# A helical minibinder against an SRPBCC protein from Roseibium

The target was an SRPBCC domain-containing protein from Roseibium sp., and the sequence used may represent a single domain of it. Its binding site was assembled from helices, strands and connecting loops, and was addressed by an 82-residue minibinder with three helices.

Target sequence: MTLEKSVSIAVTSNAVFNALTSPQEIVKHFPFEAVTSDCREDGEITFQGAVNGVPFTDYGRITRFEPGKAFAYRYWSTNHGTERRPENELEVRYEIVAGQDQTHLKVVQDRISSPDYFDMMNTAWDHLLGALKQNLESRS

Starting binder: RRKLLKIFADIEQMIFRFERHDSEKKRKFEKAIKAVVEEVDKVKRIVDDDDDDDDDDDEDKLQKVLMMLMWKLAQMMAALAR

Predicted starting complex, target first:
Amino acid sequence: MTLEKSVSIAVTSNAVFNALTSPQEIVKHFPFEAVTSDCREDGEITFQGAVNGVPFTDYGRITRFEPGKAFAYRYWSTNHGTERRPENELEVRYEIVAGQDQTHLKVVQDRISSPDYFDMMNTAWDHLLGALKQNLESRS
Amino acid sequence: RRKLLKIFADIEQMIFRFERHDSEKKRKFEKAIKAVVEEVDKVKRIVDDDDDDDDDDDEDKLQKVLMMLMWKLAQMMAALAR
């Protein structure tokens, strides 16, 4: 199963790209406490959080890193209850297109095997993209 | 305020779906789901007792906590499907 969500944001494509890829930016817009990133294709990105003092880590092996245009990674989480192997990974892709007055952002989450997971992620992405839009537009 | 209520409703629906899921693996997530429910209740109490005139920074922090809970719930659901 493949999930797609889109949002238009009244900022530059570079601002959108930085918000998705810079560790200092990611913690402002997404629900993680700390982020580390190699900031390059074939590099690693990690997202760390905690619920009630119990930590979790999300991992991404970066597959695309194209400033202002695209960012993608193979996604795995300690919350998935699996081993981090290629067959257990999902894929997250961001596609960014500059328009005249706005930037168009599409998120694609691929390799989803569960309808329940799809439905929950569909809801989560709606909230995350809405918050990202509001945060970035309020800086202007 | 409206944003927080919408997030609360979506989290509660996700908890409901999680607990109705017919999976033998659900037992190993019982502690994790209890931790999520407790944190939701803590945030609810803060929002219900909050003085609207005090600080917009607290609302942003609460929204981040709720979104982290929603994110974790979704990732745990992937475990149940396997």

All structures here were computer models, and every effect on binding was a prediction drawn from them rather than a measurement.

In the starting complex, binder helix 3 made most of the contacts, reaching the target's P31–F32 loop, its strands and the helical stretch from D116 to L128. Binder helix 1 ran along that same stretch, while helix 2 met target N52. Each step made two edits to the best design so far, called the reference, which was initially the starting binder.

## The middle and end of helix 3

With K3→Q/W71→V, predicted binding weakened greatly, and the reference was retained. In helix 3, W71 had nestled among target F32, M121, W125 and L128 and hydrogen-bonded to target D58 and Y75. Valine, much smaller and with no polar group, reached only M121. In helix 1, Q3 lost the hydrogen bond from K3 to target Q134. An underfilled tryptophan pocket was the likelier cause, although the step did not separate the two edits.

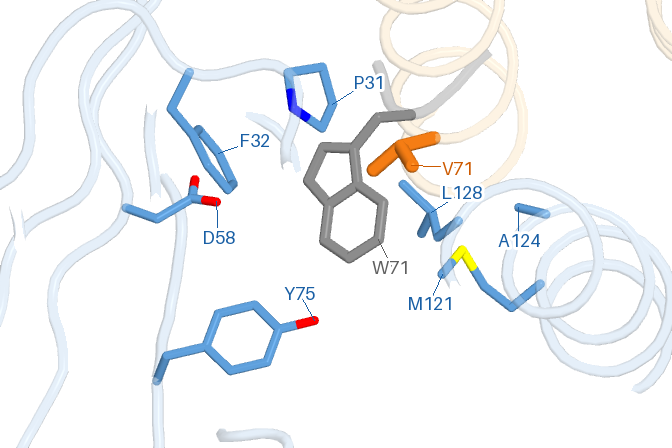
W71→V beside target F32, D58, Y75, M121 and L128, with the old side chain in gray, the new one in orange and target residues in blue. In every panel, a dashed line is a polar contact in that particular model; a bond that most other predictions lack is treated as absent in the text.

Variant A78→L/A79→L behaved in the model as a compromised binder and was set aside. Near the end of helix 3, A78 had touched target Y117 and A79 had touched target H80. The leucines kept these partners, with L78 adding target H80 and L79 adding target G81. The extra contacts did not explain the decline, though this end of the helix may have had little room for bulk.

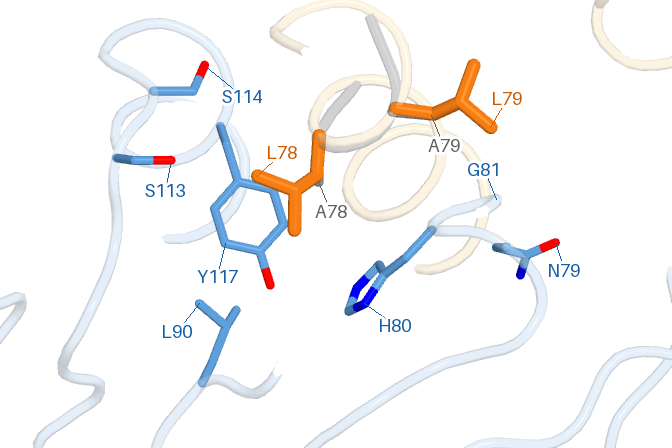
A78→L/A79→L beside target H80, G81 and Y117.

The E38→D/Q75→M variant showed sharply reduced predicted binding and was discarded. The amide of binder Q75 had hydrogen-bonded to target Y75, H80 and Y117. Methionine filled the same space and also reached target L90 and M121, but formed none of those bonds. In helix 2, the shorter D38 lost the hydrogen bond to target N52. Added nonpolar contact apparently could not repay the loss of polar partners.

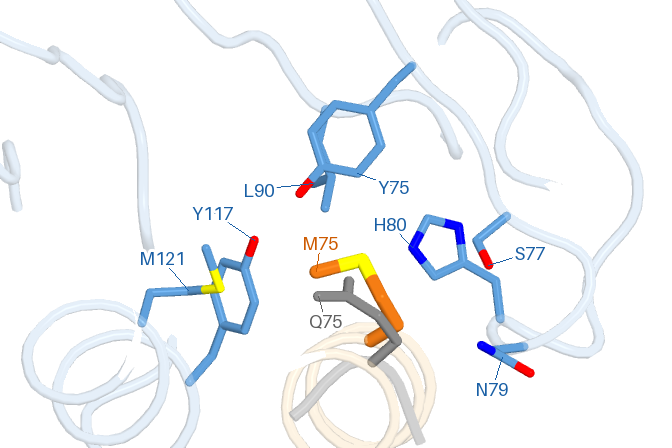
Q75→M among target Y75, H80, L90, Y117 and M121.

## Helix 3 against the loops and strands

With M68→D/A74→M, computed binding fell steeply, and the pair was dropped. Binder M68 had lain across target P31, F32, G49, A50 and F56, while A74 had faced target M121. The variant could not be placed reliably on the target, so its contacts were unknown. A short carboxylate would be costly to bury on that largely nonpolar patch, but the larger residue at 74 could also have interfered.

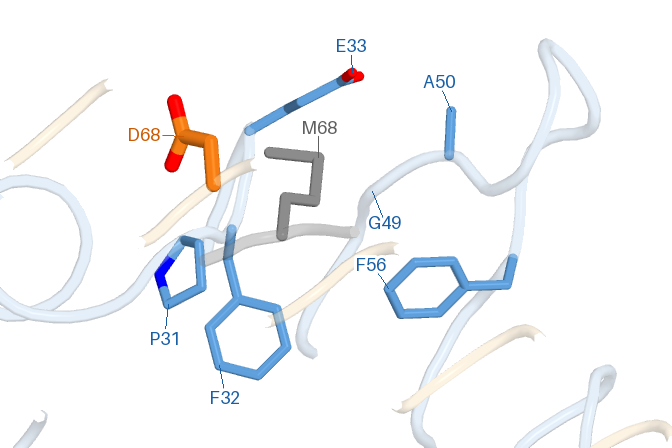
M68→D near target P31, F32, G49, A50 and F56.

Variant M68→I/A74→M was predicted to be a severely compromised binder and was also dropped. Isoleucine, which branches close to the backbone, retained only target P31 and F56. Binder M74 touched target M121 and A124, while binder W71 lost its contact with M121. Either poor reach at 68 or crowding at 74 could have been responsible. Because this step and the preceding one shared A74→M, neither isolated position 68.

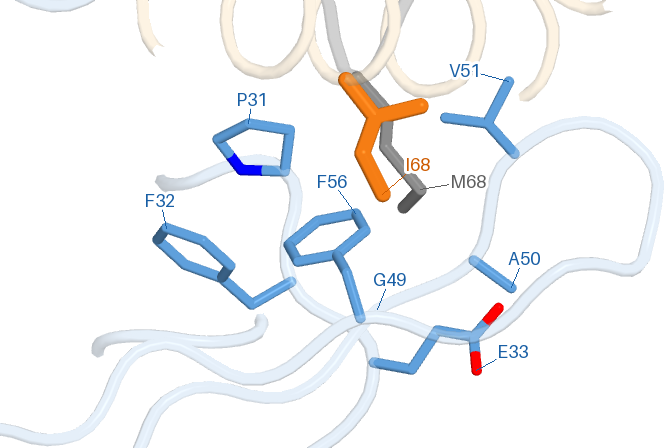
M68→I near target P31, F32 and F56.

The V36→M/K64→S variant showed reduced binding in the model and was not kept. In helix 3, K64 had rested against target P31 and donated hydrogen bonds to the backbone of target V27 and F32. Serine was too short to do the same and only grazed P31. Position 36, in helix 2, remained marginal to target V51, although binder E38 lost its bond to target N52. The missing lysine bonds offered the most direct explanation.

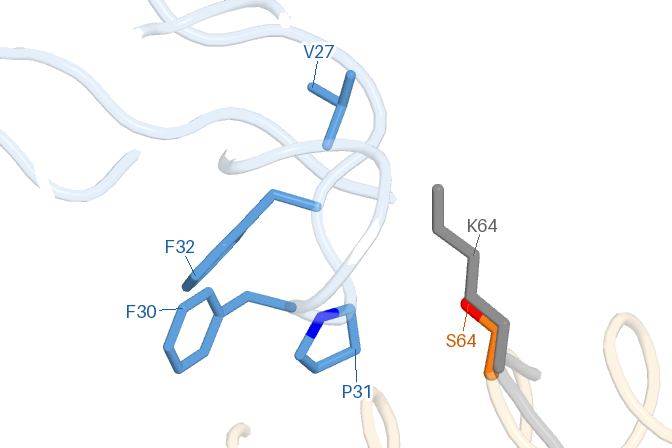
K64→S beside target V27, P31 and F32.

With K72→E/L73→F, binding was predicted to weaken greatly, leaving the reference unchanged. Binder K72 had leaned on target V51 and hydrogen-bonded to target N79. Glutamate kept a bond to N79 and touched target F56, but brought a negative charge close to target D58, where repulsion was a plausible penalty. Binder F73, like the leucine before it, scarcely reached target M120.

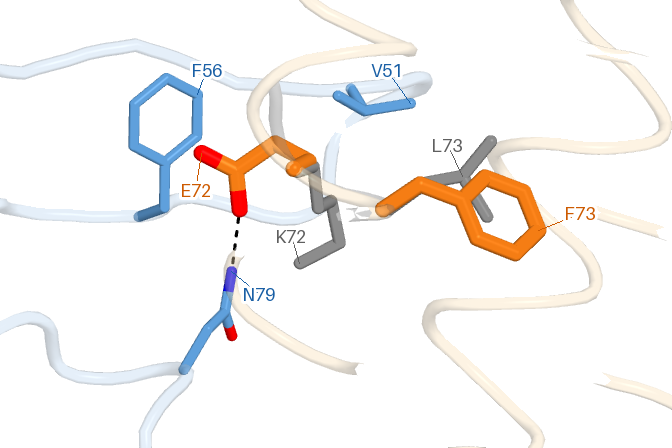
K72→E/L73→F with target V51, F56 and N79.

Variant F29→S/Q75→S behaved computationally as a compromised binder and was rejected. Serine at binder position 75 touched only target N79 and made none of the glutamine's hydrogen bonds. In helix 2, S29 lost the faint contact of F29 with that same asparagine. Together with the methionine variant, this suggested that position 75 needed both length and a suitable polar tip.

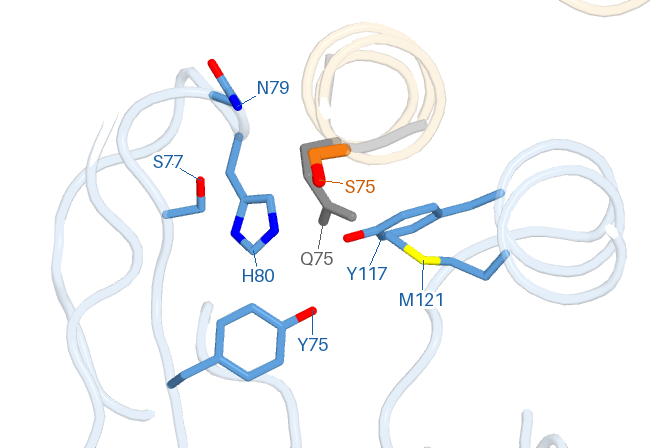
Q75→S near target Y75, N79, H80 and Y117.

The M68→F/R82→K variant showed much weaker predicted binding and was discarded. Binder F68 covered nearly the same patch as methionine, exchanging target A50 for V51, and the terminal K82 settled against target N88 and L90. However, binder W71 lost its hydrogen bond to target D58, and binder K64 lost its bond to the target F32 backbone. The rigid ring may have fitted only by displacing its neighbors.

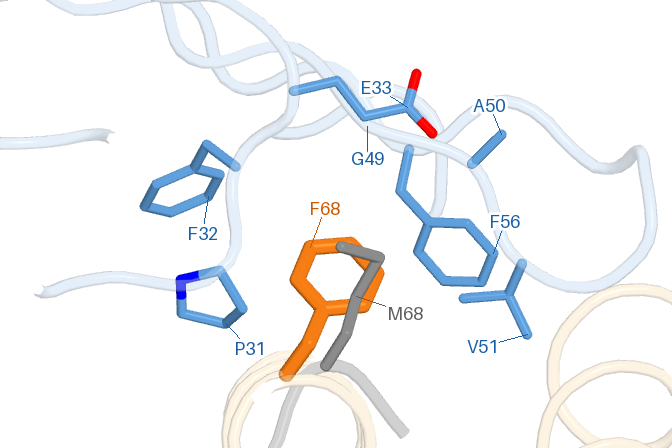
M68→F among target P31, F32, G49, V51 and F56.

With K72→F/A79→G, predicted binding improved, and this variant became the reference. Where lysine had touched target V51, binder F72 spread over target V51, V54, F56 and N79, with a hydrogen bond from its backbone to N79. Binder G79 largely gave up the alanine's contact with target H80, while binder A35 and M76 gained contacts with target V54 and N79, respectively. An aromatic ring covering nonpolar strand residues was a reasonable source of the gain, but the glycine's share could not be separated.

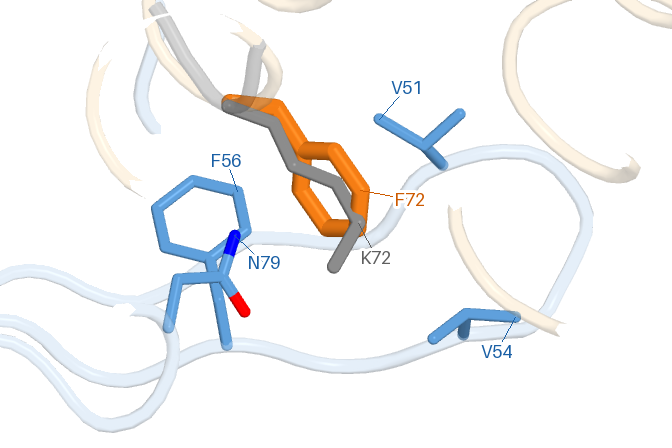
K72→F against target V51, V54, F56 and N79.

Variant A35→Y/W71→Y was modelled as a severely compromised binder, so the F72/G79 reference stood. Binder Y71 preserved the hydrogen bond to target D58 and contact with target F32 and M121, but lost target Y75, W125 and L128. In helix 2, Y35 traded target V51 for N52, and binder F72 lost touch with target V54. As with valine, a smaller side chain at 71 seemed to leave the pocket partly empty, though Y35 may also have disturbed the strand contacts.

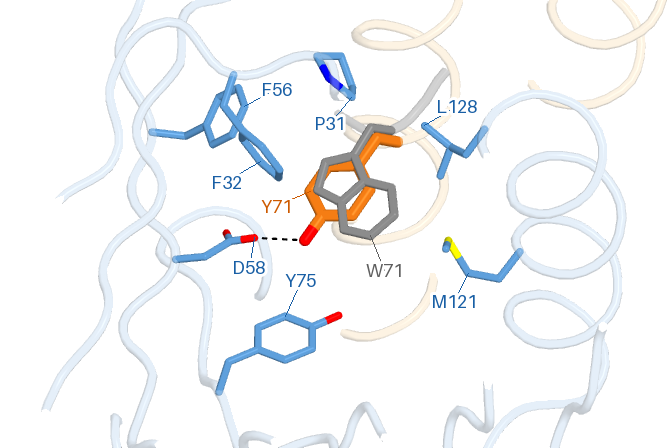
W71→Y near target F32, D58, Y75, M121 and L128.

The L73→D/Q75→E variant showed greatly reduced computed binding and was dropped. No dependable binding arrangement emerged, so the new contacts could not be read. Glutamate resembles glutamine in shape, but replaces a neutral hydrogen-bond donor with a charged group that only accepts. Aspartate at binder position 73, where leucine had hardly met the target, could instead have destabilized the binder's own helix.

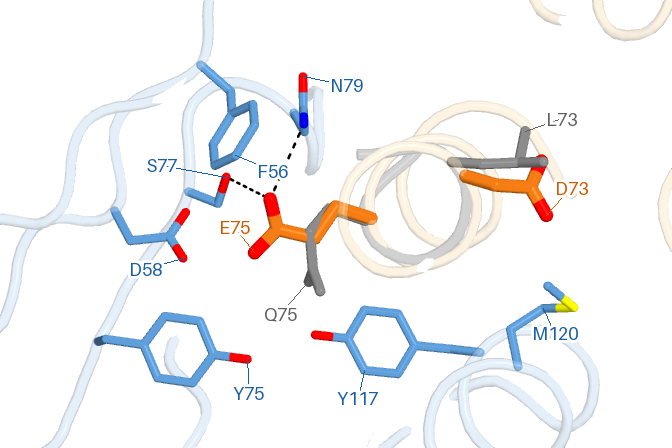
L73→D/Q75→E near target D58, Y75, Y117 and M120.

## Helices 1, 2 and 3 along the rim

With K64→M/M77→L, modelled binding weakened, and the reference was retained. Binder L77 kept the methionine's contacts with target D116 and M120. Binder M64 lay along target H29, F30 and P31, but had no amino group to offer the backbone of target V27 and F32. Read beside the serine variant, this suggested that length alone could not replace the lysine.

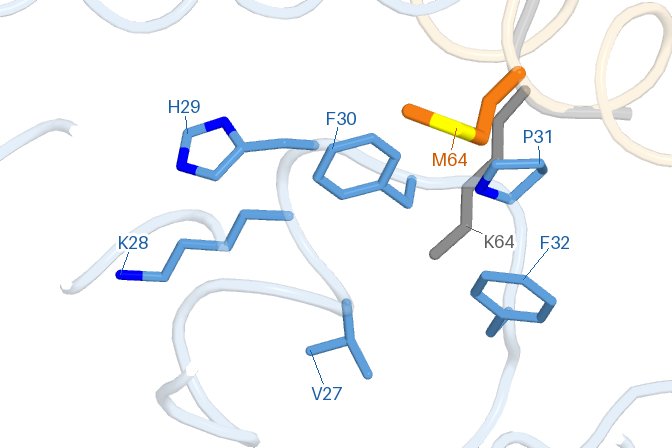
K64→M beside target V27, H29, F30, P31 and F32.

Variant M14→Q/M68→W was predicted to be a far poorer binder and was rejected. Binder W68 touched only target P31 and F32, losing E33 and F56. Nearby, binder K64 exchanged its usual backbone bonds for one to target K28, so a ring at 68 again coincided with a disturbed lysine. In helix 1, Q14 kept target M120 but lost T123, a second possible source of the decline.

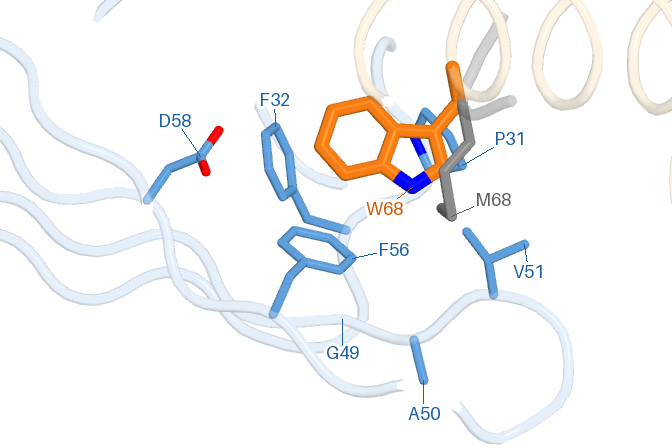
M68→W near target P31, F32 and F56.

The R17→S/A74→D variant showed sharply reduced binding in the prediction and was not kept. In helix 1, R17 had formed salt bridges with target D116 and D119, both of which serine lost. Binder D74 placed a carboxylate among target Y117, M120 and M121, with no positive partner among them. Losing charge pairs and burying a new charge were both likely to be costly.

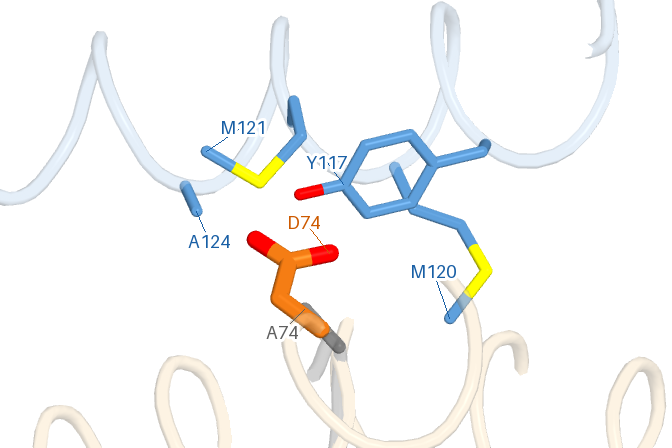
A74→D among target Y117, M120 and M121.

With A32→R/R82→Q, computed binding improved, and both edits joined F72 and G79 in a new reference. In helix 2, A32 had made no consistent contact, whereas the long arginine reached target N79 and hydrogen-bonded to it. The terminal Q82 remained peripheral, brushing target T82, N88 and S113. Binder M68 also regained target G49 and A50. The new hydrogen bond was the most visible explanation, but it was not tested alone.

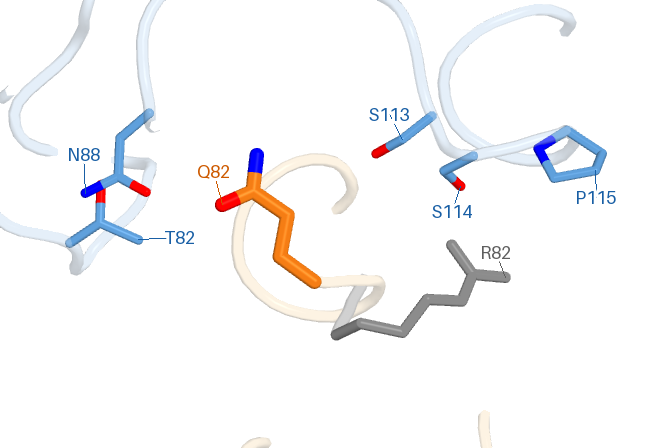
R82→Q near target T82, N88 and S113.

Variant K64→V/M70→Y behaved in the model as a compromised binder and was set aside. Valine only skimmed target P31 and, like the other replacements of binder K64, lacked the backbone bonds. Binder Y70 gained a hydrogen bond to the target M120 backbone but lost the methionine's contact with target H127. Helix 1 also lost its bonds from K3 to target Q134 and from D10 to target H127, suggesting that the tyrosine had shifted it.

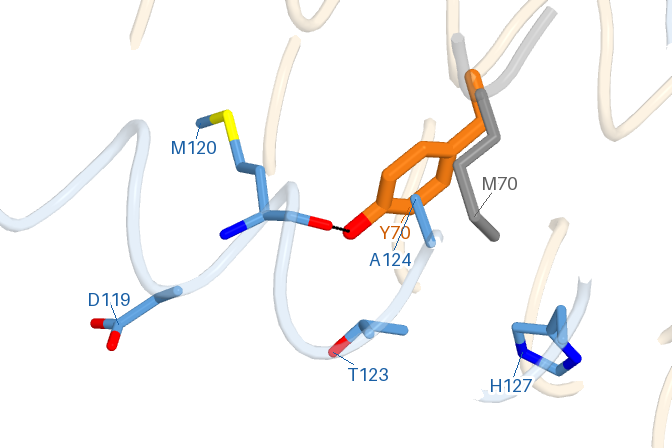
M70→Y beside target M120, T123, A124 and H127.

The M14→Q/M76→Q variant showed much weaker predicted binding and was discarded. Binder Q14 again lost target T123, this time gaining a hydrogen bond to the target M120 backbone. In helix 3, Q76 kept the contact with target N79, while binder M68 lost target G49 and A50. These modest changes did not fully explain so large a decline, although both variants carrying Q14 hinted at a preference for a nonpolar residue there.

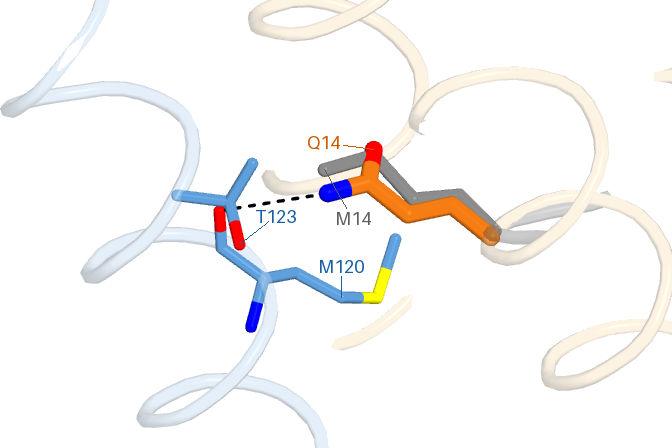
M14→Q beside target M120 and T123.

With M67→L/M68→R, predicted binding held about steady, and the reference was retained. Binder L67 preserved the contacts with target P31, H127 and L128. Binder R68 lost target F32, G49 and A50, but lay along P31, V51 and F56, hydrogen-bonded to the P31 backbone and formed a salt bridge with target E33. Its flexible stem may have stood in for methionine while its charged tip found partners, a combination that aspartate, isoleucine and the aromatic residues could not offer.

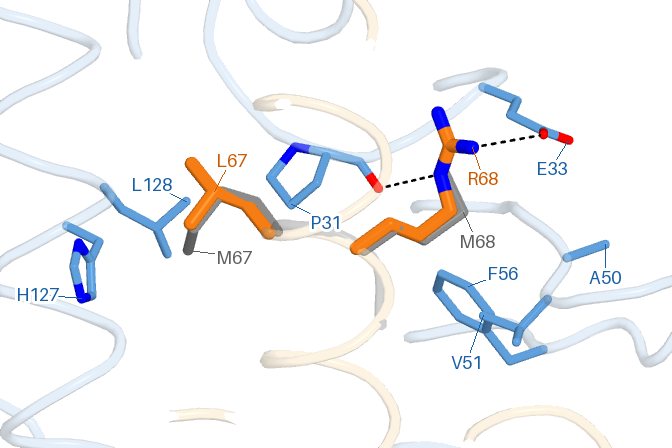
M67→L/M68→R near target P31, E33, F56, H127 and L128.

## The interface as a whole

The best design carried A32→R/K72→F/A79→G/R82→Q. It was predicted to bind better than the starting binder, and its interface was modelled with confidence.

Final binder: RRKLLKIFADIEQMIFRFERHDSEKKRKFEKRIKAVVEEVDKVKRIVDDDDDDDDDDDEDKLQKVLMMLMWFLAQMMAGLAQ

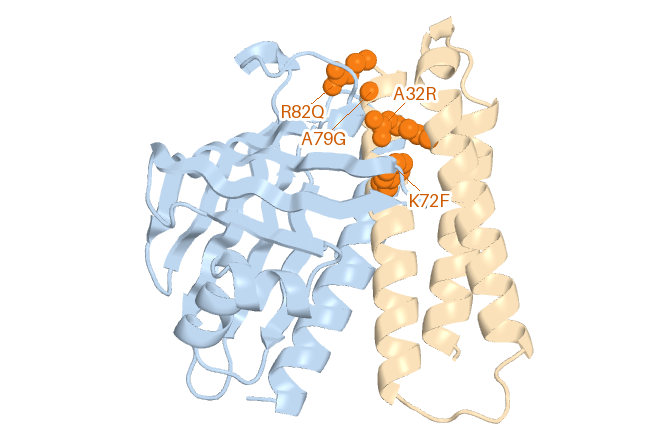
The final complex, with the target in pale blue, the binder in pale orange and side chains that differ from the start as orange spheres.

Because edits came in pairs, the preferences of individual positions remained inferences. The predictions favored an interface carried by binder helix 3, with tryptophan at 71 filling the pocket beside target F32 and W125, glutamine at 75 bonding to target Y75, H80 and Y117, and lysine at 64 reaching the target backbone. They favored phenylalanine at 72 over the nonpolar strand residues, a long, flexible methionine or arginine at 68, and small residues at 74, 78 and 79. On the flanks, they favored binder M14 against target M120 and T123, binder R17 opposite target D116 and D119, and binder R32 reaching target N79.

The predictions disfavored acidic residues along the contact face of helix 3, rings or branching at 68, smaller side chains at 71, and extra bulk at 74, 78 and 79. Above all, they argued against giving up the hydrogen bonds of binder K64 and Q75 in exchange for more nonpolar contact.